# Designing a minibinder for Immunity protein 50

How can a small protein cover exposed greasy side chains while satisfying the charged and polar groups between them? That is the problem at this site on Immunity protein 50 of a polymorphic toxin system, where aromatic rings, acidic side chains and loop backbone lie close together.

Target: MTLSMEQVSKVSEAFHRFEDGLIISFEFFYLPNEPLAAQVIFHARDHRIKGNVWKKVKVIVGAVEELSAKIKGNQFNSICSGVRILKFDDVWCVEIDGNYDMDADPTSLAQIREDGELYIIGRQIKILEIED

Starting binder, 74 residues: PPPREPYRITYRVDLPNATPEEIQEKYEEVGEDLAALAAQPGVSVYREIRGNRIIVLIIHDDPDDPPPEVGLQR

Here is the predicted structure of the unmutated complex.
């Protein structure tokens, strides 16, 4: 099921864009008779609940047009600048830890492609909160 | 039940026009500024340079006790 931008924003707010959290996995799949798909699992604090309560959240991007993952093995696992889940026309972008001034968002896919190191661009998005 | 995550807080120090030497100097300064915090039991402080940024991660092993605030940007 493809989410609305409002539904995406509610999850993003609940987890503070996954700041201080972990990337658990970043995967892409060539499934038979399906377009390229990708998913990321985040483990982050759920700010809707008082205290230090953590949840896993799976973000699935379908009909992927492009993805990039440039990661150095000695970087510690922490999301500092947040995860941006944005829609440009009818295309979704999930960009992790983008380098933007003050909490600014990228304004185009071209900016993400030029400056981003860890992102997924595709036409469908699904977000699942995973209970342990 | 799965183990609870420790308290994790990440800060950034943005140095958009700094030279490599200025970035290294700030990196060392941040380490000195946080030394007392890093010495507390159960507290870990990590730093790394990412481009023109210094990323600081503070972990407190007690999942119910956040580390003290520091004078850095979130």
């Amino acid at each position: 099921m493809t989410l609305s931008m409002e539904q995406v924003s509610k999850v993003s707010e609940a987890f503070h864009r996954f700041e201080d959290g972990l990337i658990i996995s970043f995967e892409f799949f060539y499934l038979p008779n399906e377009p390229l798909a990708a998913q990321v699992i985040f483990h982050a604090r759920d700010h809707r609940i008082k205290g230090n309560v953590w949840k896993k959240v799976k973000v699935i991007v379908g009909a992927v047009e492009e993805l990039s993952a440039k990661i150095k093995g000695n970087q510690f696992n922490s999301i500092c600048s947040g995860v941006r889940i944005l829609k440009f026309d009818d295309v979704w972008c999930v960009e992790i830890d983008g380098n933007y001034d003050m909490d600014a968002d990228p304004t185009s896919l071209a900016q993400i492609r030029e400056d981003g190191e860890l992102y997924i661009i595709g036409r469908q998005i699904k977000i699942l909160e995973i209970e342990d | 039940p799965p183990p609870r995550e420790p308290y994790r807080i990440t800060y950034r120090v943005d140095l958009p026009n700094a030279t490599p030497e200025e970035i290294q100097e700030k990196y060392e300064e941040v380490g000195e500024d946080l030394a007392a915090l890093a010495a507390q039991p159960g507290v870990s402080v990590y730093r790394e340079i990412r481009g023109n940024r210094i990323i600081v991660l503070i972990i407190h092993d007690d999942p119910d006790d956040p580390p003290p605030e520091v004078g850095l940007q979130r």

All structures and binding changes here are computational predictions, not observations. Target residues are labelled as such; all others belong to the binder.

## 1. T10→F

Is predicted binding worse or better with T10→F?

Result: Worse. In the first strand, the threonine side chain hydrogen-bonds to target D20 and S78. Phenylalanine keeps the backbone bond to target D20 and rests against target D20 and C80, but it has no hydroxyl. R12, R50 and R53 each lose a contact too, suggesting that the ring also crowds the interface.

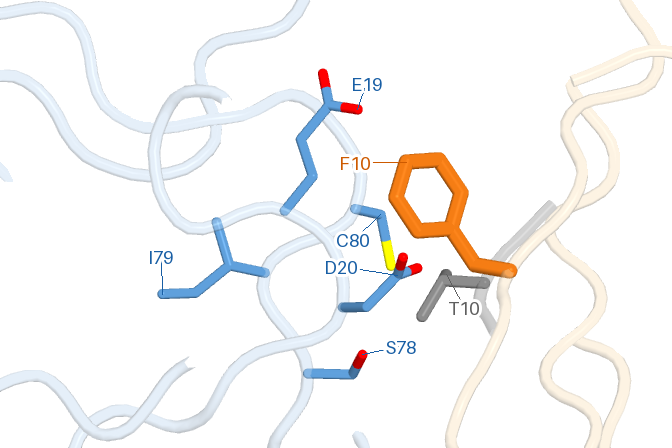
T10→F near target D20, S78 and C80, with the old side chain gray, the new one orange and target residues blue. The close-ups each come from a single predicted structure, whose polar contacts are dashed; the discussion ignores those that don't recur across predictions.

## 2. Q73→E

Quick check on Q73→E: gain, loss or wash?

Result: A predicted wash, so Q73 stays. Neither side chain makes steady contact with the target from this loop, which may be why the added charge matters little. Y7 stops packing against target R45 at no evident cost.

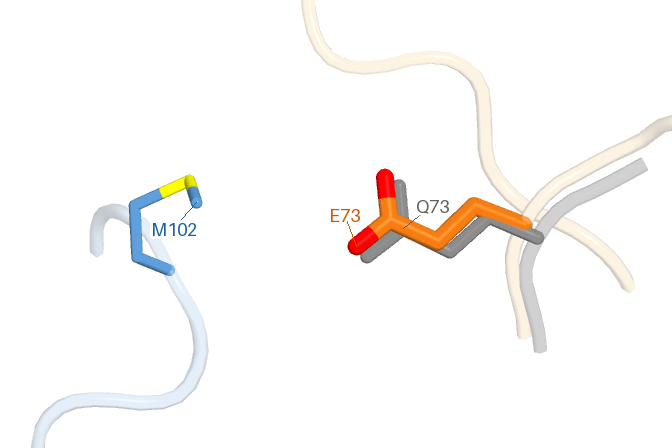
Q73→E, shown with target M102.

## 3. L57→M

Suppose I am considering ordering the L57→M variant. Is it expected to bind better or worse than the best design so far?

Result: Worse; predicted binding drops. Leucine in the third strand lies against target F76 and S78, while methionine keeps only the former. I55 also loses target F76, and R8 loses its hydrogen bonds to the backbone of target D20 and N77. The flexible, unbranched chain may seat the strands less well.

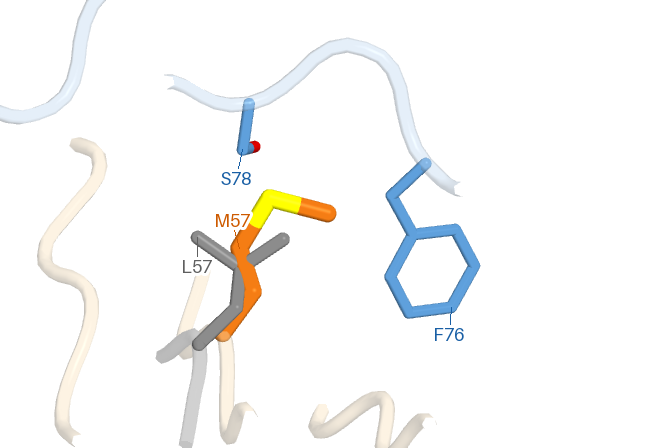
L57→M beside target F76 and S78.

## 4. R4→Q

Is R4→Q harmful or helpful?

Result: Harmful, according to the prediction. Both side chains only graze target N52 from the opening loop, so the contacts do not explain the drop. Losing a positive charge near a site with several aspartates is one possible cause.

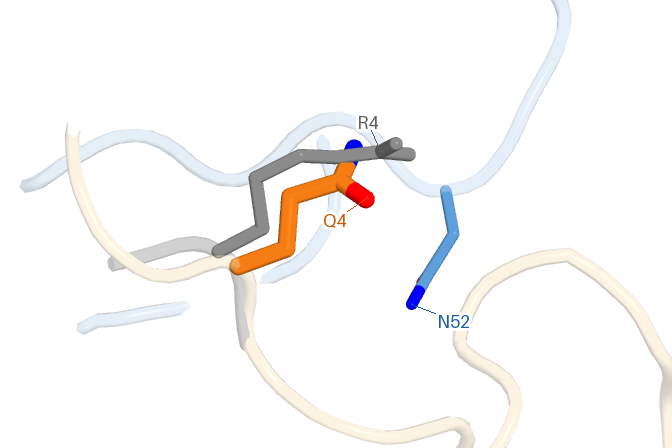
R4→Q near target N52.

## 5. R74→A

Claim: the R74→A variant binds better than the best design so far. Agree or disagree?

Result: Disagree; it is predicted to bind worse. The binder's last residue forms a salt bridge with target D20, for which alanine has neither the reach nor the charge. L57 also loses contact with target S78.

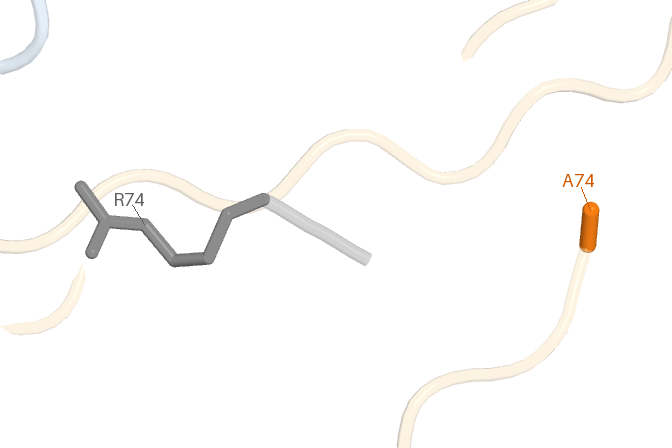
R74→A, with the old binder laid onto the new pose and no target residue close enough to draw.

## 6. Y7→F

Does Y7→F make modelled binding worse or better?

Result: Neither, and Y7 stays. This first-strand tyrosine hydrogen-bonds to target R45 and lies against target R45 and N52. Phenylalanine, lacking the hydroxyl, retains only the asparagine contact, so the interaction with the arginine appears dispensable.

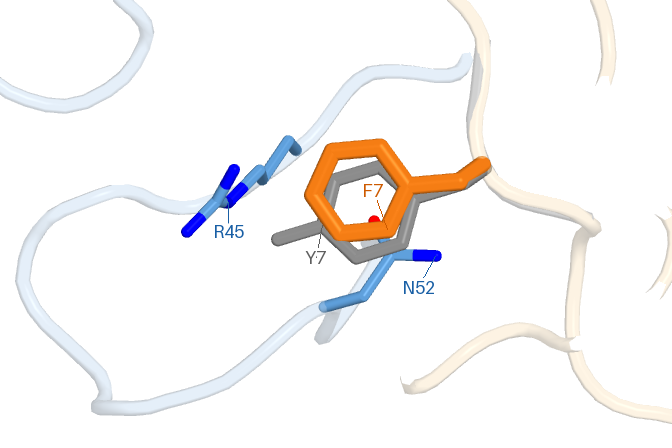
Y7→F with target R45 and N52.

## 7. R47→L

Is R47→L a gain, a loss or a wash?

Result: A wash in the model, so R47 remains. Either residue merely brushes target F76 from the second strand. R50 picks up a contact with target Q75, without apparent benefit.

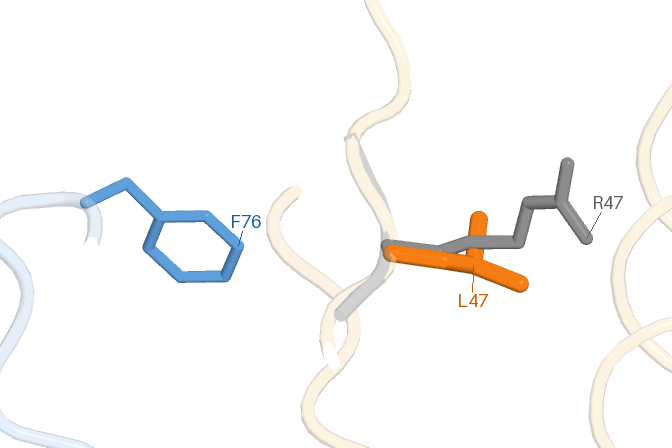
R47→L near target F76.

## 8. P3→R

If I order the P3→R variant, should I expect better or worse binding than from the best design so far?

Result: Neither; predicted binding is about the same. Proline and arginine both lack a lasting target contact in this loop, and extra positive charge here brings no evident reward. The starting sequence is still the best design so far.

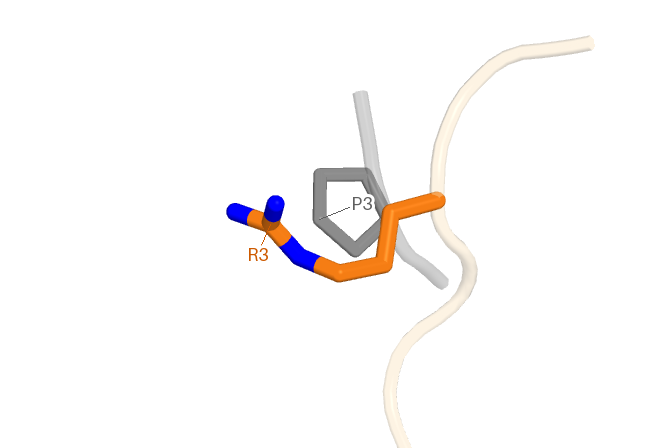
P3→R, with no target residue close enough to draw.

## 9. I55→V

Is I55→V harmful or helpful?

Result: Helpful, the model suggests, and V55 is carried forward. Valine is one carbon smaller but keeps the branched shape that suits a strand, and it still meets target F76 and C80. R50 gains a hydrogen bond to the backbone of target S78, perhaps because less bulk on the third strand lets that target loop settle closer.

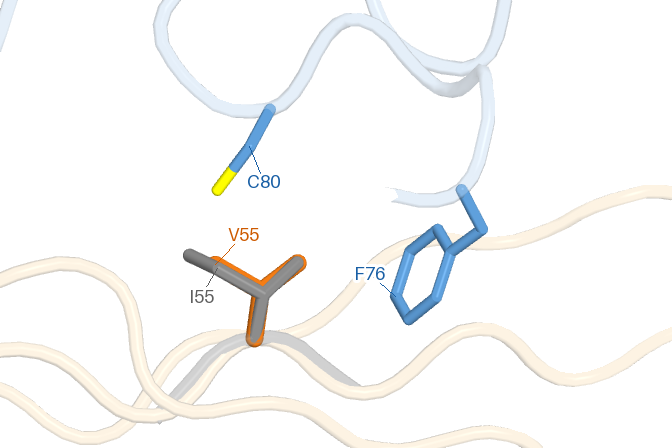
I55→V beside target F76 and C80.

## 10. R4→Y

Claim: the R4→Y variant outdoes the best design so far. Agree or disagree?

Result: Disagree; computed binding is weaker. Tyrosine gives up even the faint touch on target N52, though so small a change explains little. Like glutamine, it removes this loop position's charge, which may be the shared cause.

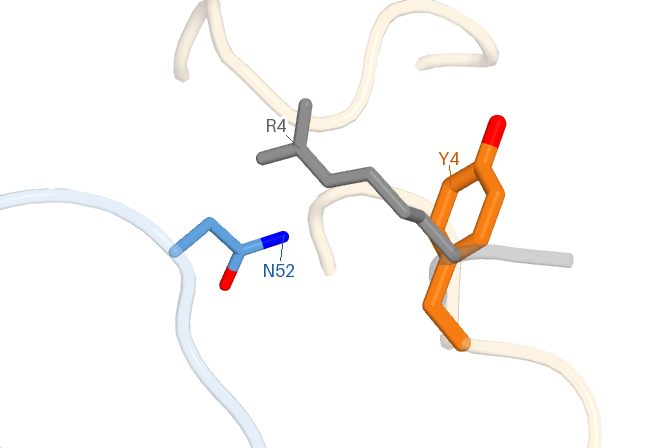
R4→Y, shown with target N52.

## 11. R47→Y

Is binding expected to be worse or better with R47→Y?

Result: Neither; it is essentially unchanged, and R47 stays. Tyrosine only skims target F76, as arginine and leucine do. With charged, aliphatic and aromatic residues faring alike, this second-strand position seems to contribute little.

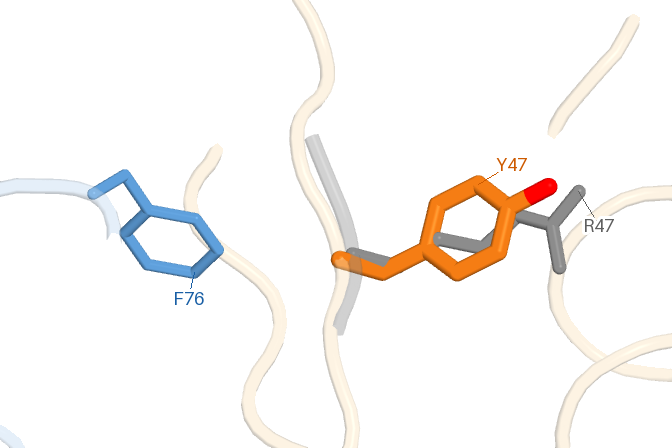
R47→Y near target F76.

## 12. I9→L

Quick check on I9→L: gain, loss or wash?

Result: A predicted gain, and L9 joins V55 in the design. Both isomers make only marginal contact with target D20, so the contacts offer no explanation. Moving the branch point might adjust how the first strand sits within the binder's own fold.

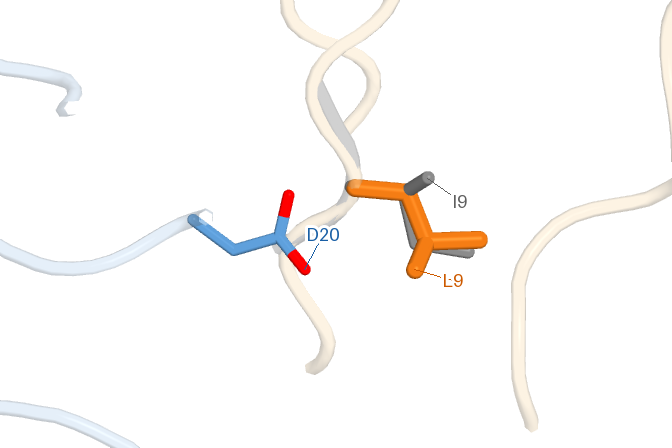
I9→L near target D20.

## 13. L9→F

I am weighing an order for the L9→F variant. Should it bind better or worse than the best design so far?

Result: Worse; modelled binding falls, so L9 stays. The position still hardly meets target D20, but hydrogen bonds disappear between Y7 and target R45, and between the P63 backbone and target N52. The larger ring may displace neighbouring parts of the binder.

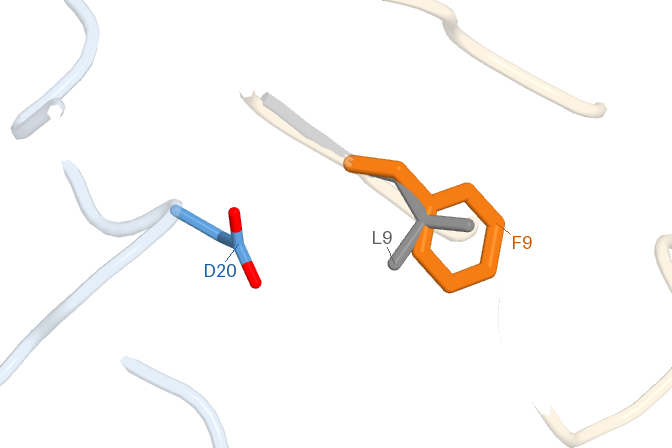
L9→F near target D20.

## 14. L57→F

Does L57→F harm or help?

Result: It is predicted to harm. Phenylalanine covers target F76 and S78 as leucine does, yet R8 loses its bonds to the backbone of target D20 and N77, and T10 loses its bond to target S78. Methionine costs R8 the same bonds, suggesting that leucine's shape helps align the adjacent polar contacts.

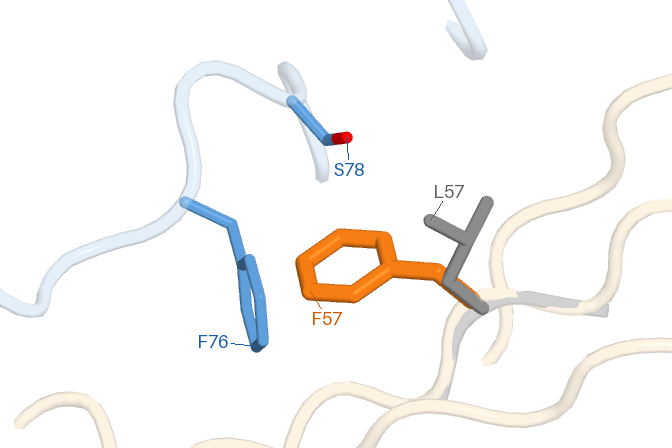
L57→F beside target F76 and S78.

## 15. E5→I

Claim: the E5→I variant is a better binder than the best design so far. Agree or disagree?

Result: Agree; it binds better in the model, and I5 is kept alongside L9 and V55. Both loop residues lie against target H43 and W54 and use their backbone to hydrogen-bond to target N52. The partners are unchanged, but a hydrocarbon probably suits those rings better than a carboxylate, which is costly to shield from water.

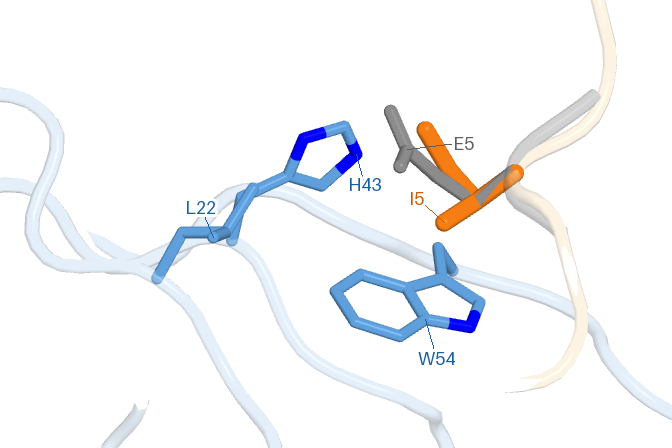
E5→I with target L22, H43 and W54.

## 16. R74→Q

Is computed binding worse or better with R74→Q?

Result: Far worse, so R74 stays. Neutral glutamine cannot replace the terminal salt bridge to target D20 and finds no steady partner. The bridge between R12 and target D103 also disappears. Together with the alanine variant, this suggests that the position needs a long, positively charged side chain.

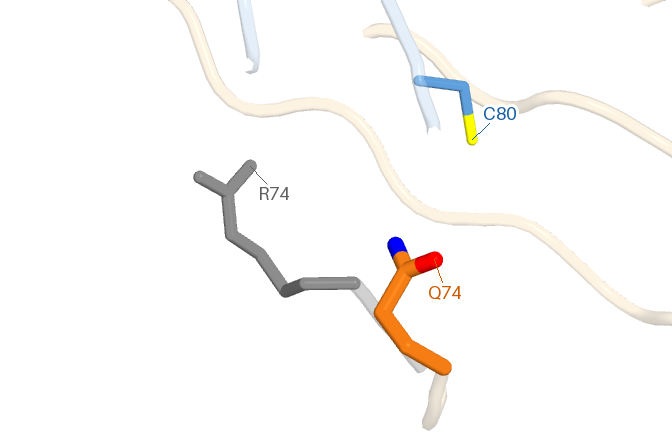
R74→Q, with the old binder laid onto the new pose and target C80 drawn.

## Which design comes out best?

The best design carries three mutations: E5→I, I9→L and I55→V. It is predicted to bind far better than the starting design, and its interface is modelled with confidence.

Final binder: PPPRIPYRLTYRVDLPNATPEEIQEKYEEVGEDLAALAAQPGVSVYREIRGNRIVVLIIHDDPDDPPPEVGLQR

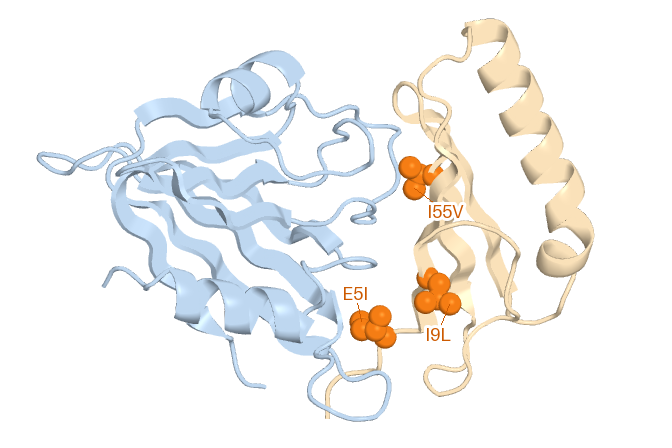
The final complex, with the target pale blue, the binder pale orange and side chains that differ from the start as orange spheres.

## What does this target want from a binder?

The predictions favor a closely fitted hydrophobic centre, with V55 and L57 against target F76, S78 and C80. Valine does better than isoleucine at 55, and leucine better than methionine or phenylalanine at 57. They also favor nonpolar isoleucine at 5, against target H43 and W54, and leucine at 9, which probably acts indirectly.

Among the polar contacts, the predictions favor a small hydroxyl-bearing residue at 10 for target D20 and S78, and arginine at 74 for target D20. R8, E48 and R50 hydrogen-bond to the target's backbone, R12 and R50 pair with target D103 and D97 respectively, R53 bonds to target S81 and N99, and Y46 leans on target F76. No variant tests these supporting residues directly.

The changes to avoid, by these predictions, are bulky rings at 9, 10 or 57 and neutral replacements for R4 or R74. Positions 3, 7, 47 and 73 tolerate the mutations tried but gain nothing from them.